Designing a minibinder against the transcription factor LEC2

The target is the B3 domain-containing transcription factor LEC2: MSTFDNKKLRVLCEKELKNSDVGSLGRIVLPKRDAEANLPKLSDKEGIVVQMRDVFSMQSWSFKYKFWSNNKSRMYVLENTGEFVKQNGAEIGDFLTIYEDESKNLYFAMNGNSGLEHHHHHH

The starting binder is: MEETLMDILEAITMNLEPAIMFAERIANGDDDTEYTKEDYEKMRRGLEIMLAIIREAIRLGINREEMEAYEREVLHSLRLIDKAIKELEKQ

Predicted starting complex, target first:
Amino acid sequence: MSTFDNKKLRVLCEKELKNSDVGSLGRIVLPKRDAEANLPKLSDKEGIVVQMRDVFSMQSWSFKYKFWSNNKSRMYVLENTGEFVKQNGAEIGDFLTIYEDESKNLYFAMNGNSGLEHHHHHH
Amino acid sequence: MEETLMDILEAITMNLEPAIMFAERIANGDDDTEYTKEDYEKMRRGLEIMLAIIREAIRLGINREEMEAYEREVLHSLRLIDKAIKELEKQ
């Protein structure tokens, strides 16, 4: 693994989480423009497994990256996100940002928008 | 309940998630695709069919809590699609 100090991270995708992204569906919708411009090209509906590392904790997560189509548009999604959303305490309005380093390793950051404590929630 | 109803419910839930997520993306302006009124009407009809099946499952007590959550999501999606249709009709 390359050291973080020797890398410039390029933003591939930035997603403000919506109701469906944090619900029980276990899927996060990625912006179509970002996915088509910056994420691996998908040639079929099976998608691919992608691994992403949290830029803060360095914990690695695996997701299925795929698309759904309504015959006029593709919708790009990360699947199997339920545990990820739960463990990160992700809420509507939080931001998921996906980055790559120079070696094409993927990273993410989940940034809260609420201004509340993420690790101490006993109020 | 017989295998056929459970198979129908499973198929509906597999199509339900994309339908809800497309409606949300459209409402948020995150989709630059130009949909026609006919496209929206097809989406609406699909959601209405799903709603009818979900409501029947609720009446029969099949996965009631889950189906009630889906009912709320579908009703919300229908409102978003209806709003999109009304915006097109103003043109």

All structures and binding effects described here are computed estimates, and only experiments could confirm them.

The first mutant changes binder M to S at position 14, a first-helix site with no lasting hold on the target. Predicted binding is essentially unchanged. Serine makes no regular contact either, and the starting design remains the template, the sequence on which each new mutant is built.

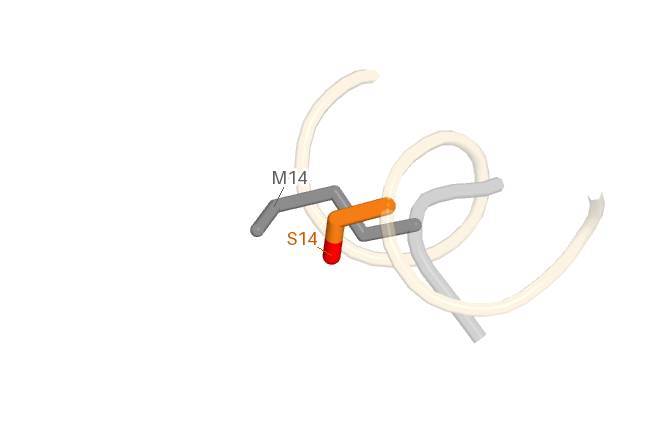
M to S at position 14, with the old side chain gray and the new one orange; target residues, blue in these close-ups, are too distant to appear. Each close-up shows one of several predicted models, with close polar atoms joined by dashes; some don't hold up in repeat predictions, and the text doesn't count them.

Next comes P to I at position 18, where the proline rests against target W68. The modelled interaction gets stronger. Isoleucine reaches both W68 and M75 of the target, and binder M14 now meets W68 as binder M21 leaves it. A larger hydrophobic side chain probably fills this nonpolar patch better, and removing proline may also steady the helix. I18 joins the template.

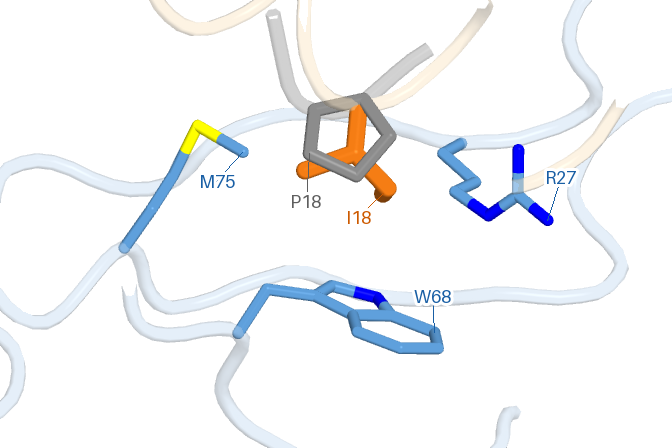
P to I at position 18, with target R27, W68 and M75.

In the binder's third helix, V to L at position 74 replaces a residue that does not engage the target. This mutant outperforms the template in silico and takes its place. Leucine also stays off the target, so contacts cannot explain the gain; its greater helix propensity might contribute.

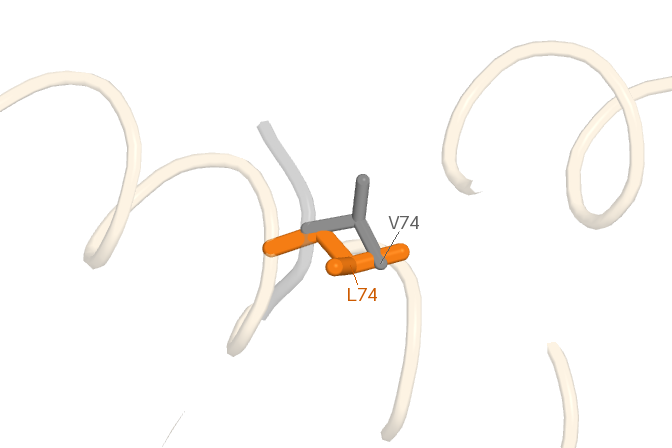
V to L at position 74, with no target residue near enough to draw.

Y to S at position 35 alters a binder loop residue that hydrogen-bonds to target N70 and leans on target K72. The result is a far poorer predicted binder, with no reliable placement on the target. Serine is presumably too short to make the tyrosine's contacts.

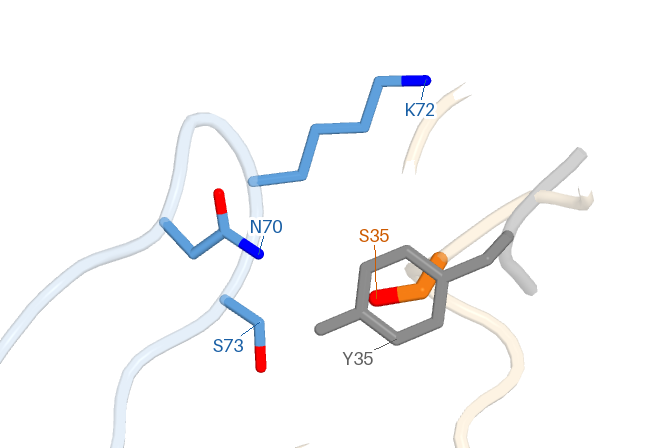
Y to S at position 35, with target N70, K72 and S73.

Y to F at position 35 keeps the ring beside target K72 and removes the hydroxyl that bonds to target N70. The modelled interaction becomes far weaker, and the binding position is uncertain. Since neither a ring nor a short hydroxyl-bearing side chain suffices, this site seems to need both features of tyrosine. Y35 stays.

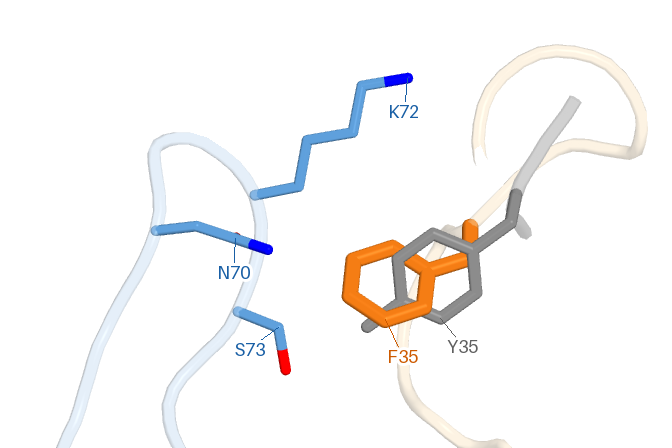
Y to F at position 35, with target N70, K72 and S73.

The next mutant combines R to L at position 25 with D to I at position 39. Binder R25 lies against target V29 and M75 and hydrogen-bonds to S73 and the R74 backbone, while D39, in the second helix, forms a salt bridge with target K72. The pair underperforms badly in silico, giving no dependable complex. Losing polar contacts is a plausible cause, but neither substitution can be singled out.

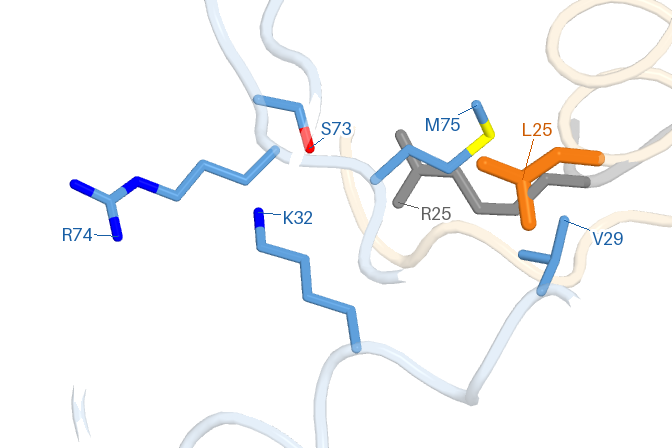
R to L at position 25, with target V29, K32, S73, R74 and M75.

Now consider E to H at position 24. This first-helix glutamate sits by target K18 and hydrogen-bonds to the backbone of target N19 and S20 and the S20 side chain, despite the like charge of nearby D21. Predicted binding is much weaker, and no trustworthy arrangement emerges. Histidine probably cannot mimic a carboxylate accepting several hydrogen bonds at once.

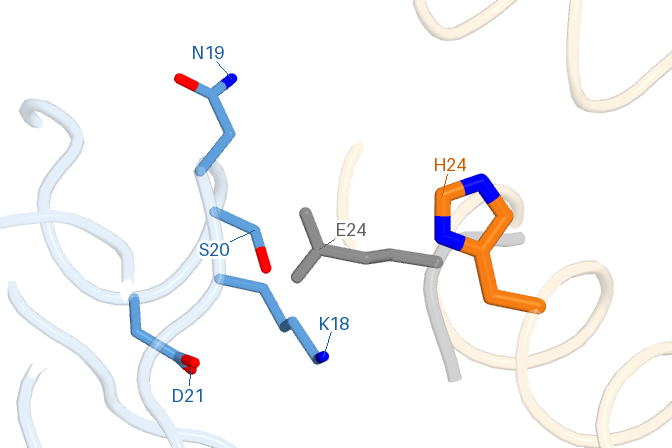
E to H at position 24, with target K18, N19, S20 and D21.

F to W at position 22 enlarges a first-helix ring that contacts target W68, S69, N70 and M75. The mutant is a better predicted binder. Tryptophan keeps those partners and adds target S73, suggesting that its broader ring covers this surface more fully. W22 is carried forward.

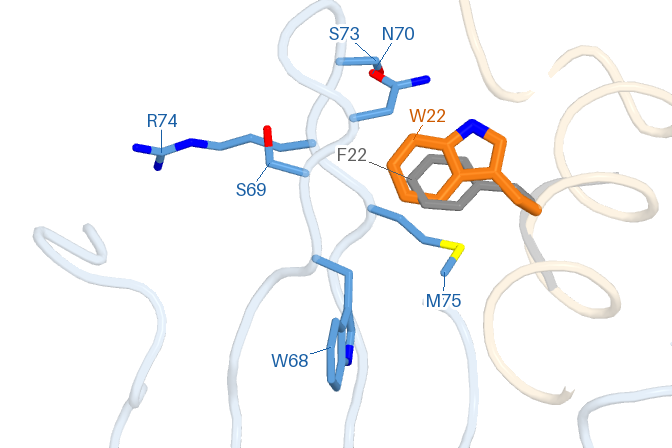
F to W at position 22, with target W68, S69, N70, S73, R74 and M75.

With E to N at position 24, the substitution again falls on the glutamate bonded to target N19 and S20. The modelled interaction weakens sharply. Asparagine only grazes target S20, and the hydrogen bonds disappear. As with histidine, polarity alone seems unable to replace glutamate's reach and charge, so E24 stays.

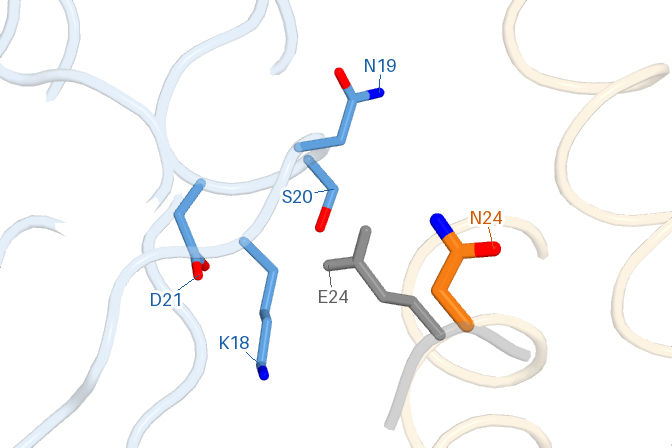
E to N at position 24, with target K18, N19, S20 and D21.

M to S at position 14 returns on the current template, where the methionine lies against target W68. The two designs perform about equally in silico. Serine merely brushes target R27 and W68, so the methionine's contact appears dispensable. The template is unchanged.

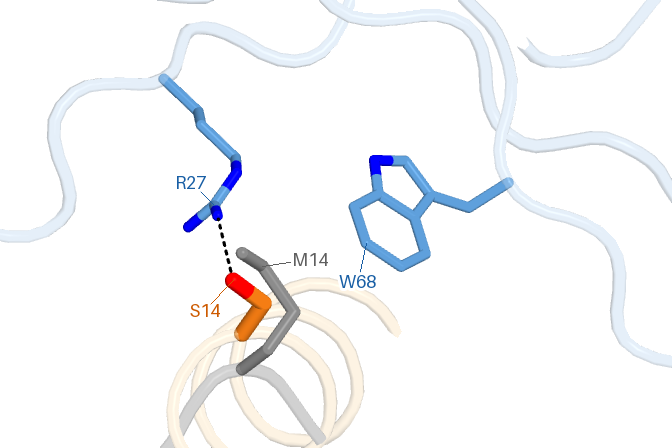
M to S at position 14, with target R27 and W68.

E to D at position 17 is then paired with N to H at position 28, both in the first helix. Binder E17 touches target L25 and forms a salt bridge with R27, while N28 meets target K18. This is a poorer predicted binder and is set aside. Both new residues keep those contacts, but binder I18 loses target R27 and M75. The shorter acid might shift the helix, although the histidine could equally be responsible.

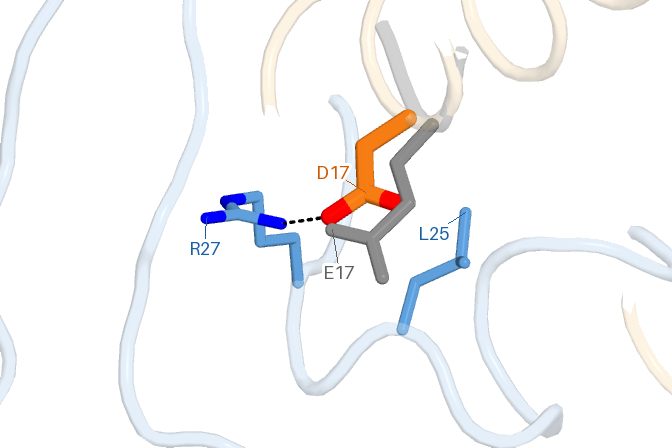
E to D at position 17, with target L25 and R27.

Y to T at position 70 removes a third-helix ring that only skims target L25. Predicted binding holds about level. Threonine is out of contact, suggesting that the ring adds little directly, and the template keeps Y70.

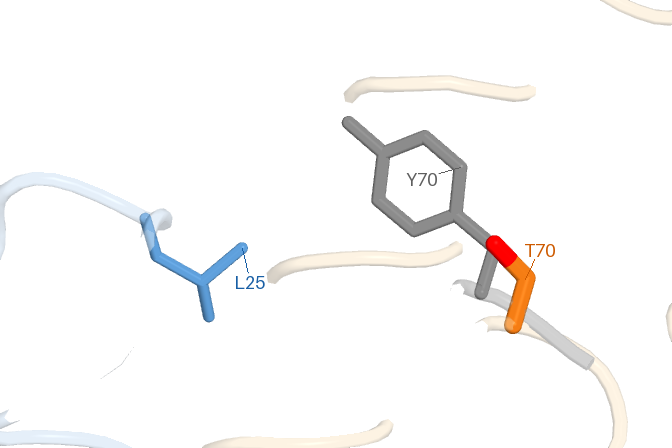
Y to T at position 70, with target L25.

Another mutant joins R to M at position 25 with E to D at position 73. Binder R25 touches target M75 and hydrogen-bonds to S73 and the R74 backbone; E73, in the third helix, hydrogen-bonds to target N19. The modelled interaction gets stronger, and both substitutions enter the template. Methionine gives up the hydrogen bonds and nestles against target V29 and M75, while aspartate keeps the bond to N19. A flexible nonpolar chain may suit that hydrophobic patch, but the credit cannot be divided. Arginine is evidently replaceable here, so the earlier loss with L25 and I39 may reflect leucine's branched shape or the missing D39 salt bridge.

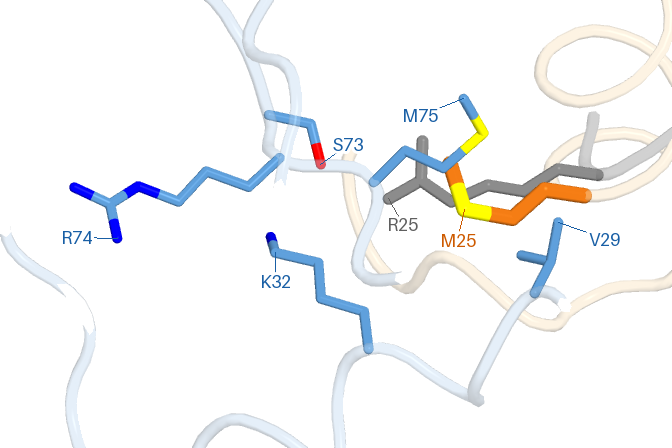
R to M at position 25, with target V29, K32, S73, R74 and M75.

A to L at position 69 enlarges a third-helix residue that stands clear of the target. The mutant is neither a better nor a poorer predicted binder. Leucine just reaches target S24, probably too lightly to matter, and A69 is retained.

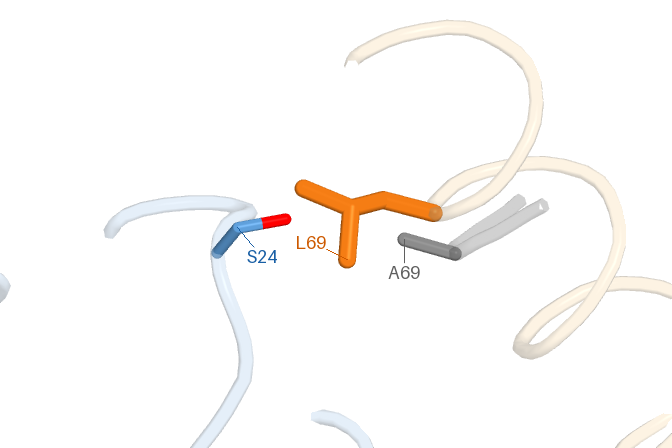
A to L at position 69, with target S24.

In the binder loop, T to S at position 33 trims a residue that hydrogen-bonds to target K32 and S73 and rests against K72. The modelled interaction scarcely changes, so T33 stays. Serine keeps only the K32 bond, but a new hydrogen bond between the binder E34 backbone and target K72 may compensate.

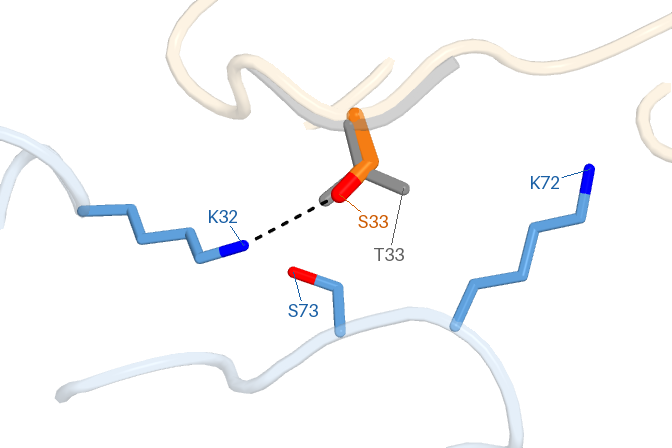
T to S at position 33, with target K32, K72 and S73.

E to H at position 24 is tried on the updated template, whose glutamate still bonds to target N19 and S20. It underperforms by a wide margin in silico. Histidine touches target S20 without making the hydrogen bonds, and binder D73 loses its bond to target N19, reinforcing the inference that glutamate anchors this region.

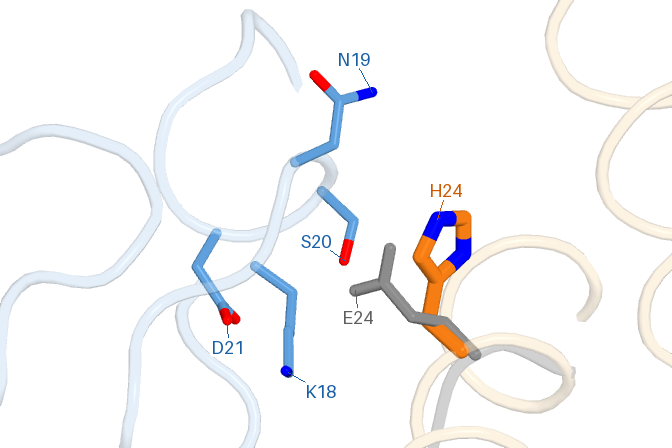
E to H at position 24, with target K18, N19, S20 and D21.

I to K at position 20 changes a first-helix residue in faint contact with target S20 and L25. The mutant is a much poorer predicted binder. Lysine touches target S20 and hydrogen-bonds to N19, but binder D73 and H76 both lose N19. The long, charged chain may displace them, so a new hydrogen bond need not be a net gain.

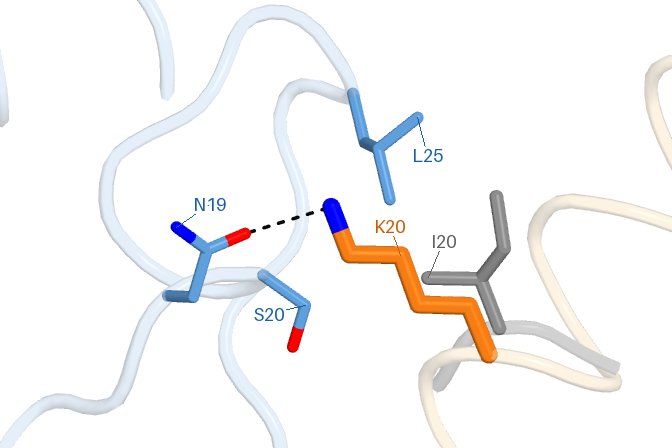
I to K at position 20, with target N19, S20 and L25.

T to L at position 13 is combined with Y to T at position 70. Binder T13, in the first helix, has no regular target partner, and Y70 skims target L25. The modelled interaction gets far weaker. Neither new residue engages the target, and the contacts offer little explanation. T70 alone was neutral on an earlier template, which casts suspicion on L13 or the combination.

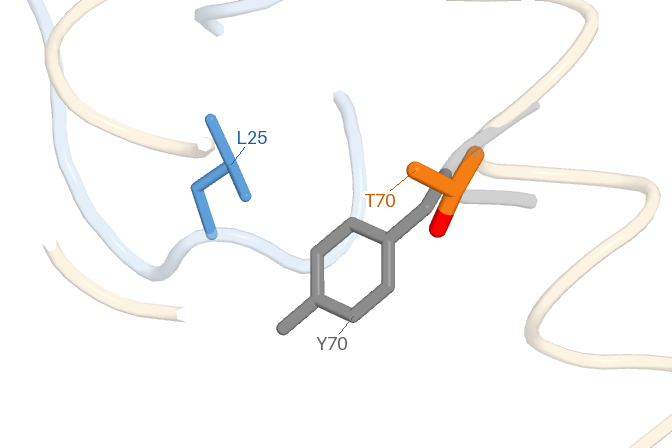
Y to T at position 70, with target L25.

D to Q at position 30 neutralizes a binder loop residue that forms a salt bridge with target K15, touches P31 and makes a backbone hydrogen bond with K32. Predicted binding is about the same. Glutamine simply lies against target K15, suggesting that the lost contacts contribute little overall. D30 is kept.

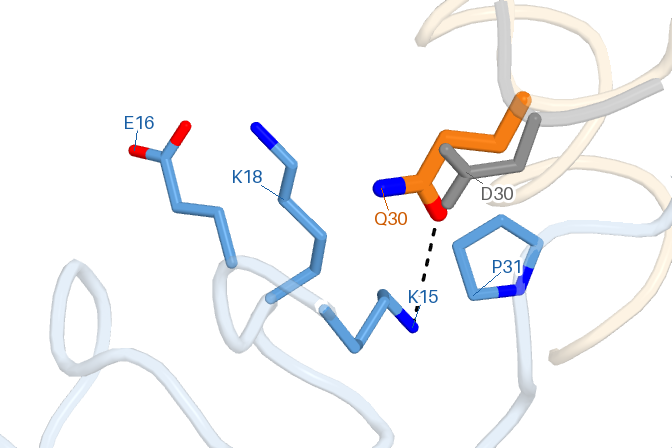
D to Q at position 30, with target K15, E16, K18 and P31.

The best design carries I18, W22, M25, D73 and L74. It is a far better predicted binder than the start, with a confidently modelled interface, and its sequence is: MEETLMDILEAITMNLEIAIMWAEMIANGDDDTEYTKEDYEKMRRGLEIMLAIIREAIRLGINREEMEAYERDLLHSLRLIDKAIKELEKQ

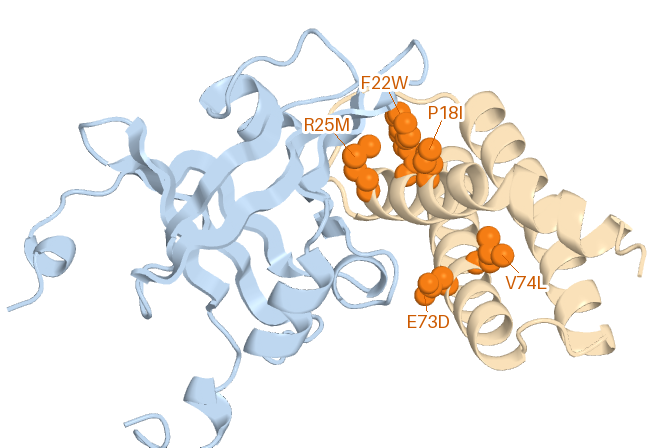
The final complex, with the target pale blue, the binder pale orange and the side chains that differ from the start as orange spheres.

Against LEC2, the predictions favor a helix that presents hydrophobic side chains to target V29, W68 and M75: isoleucine at binder position 18, methionine at 21, tryptophan at 22 and methionine at 25, the last tested only alongside D73. Away from the interface, they prefer leucine to valine at 74.

Around this core, they favor glutamate at 24 for bonding to target N19 and S20, and tyrosine at 35 beside target K72, although its hydrogen bond to N70 does not persist in the final model. Binder E17 and D39 pair with target R27 and K72, and D31 and D32 with target K32, though none was tested alone. Binder positions 14, 30, 33 and 69 tolerate the substitutions tried. The predictions argue against histidine or asparagine at 24, serine or phenylalanine at 35, lysine at 20, and the pairs L25 with I39, D17 with H28, and L13 with T70.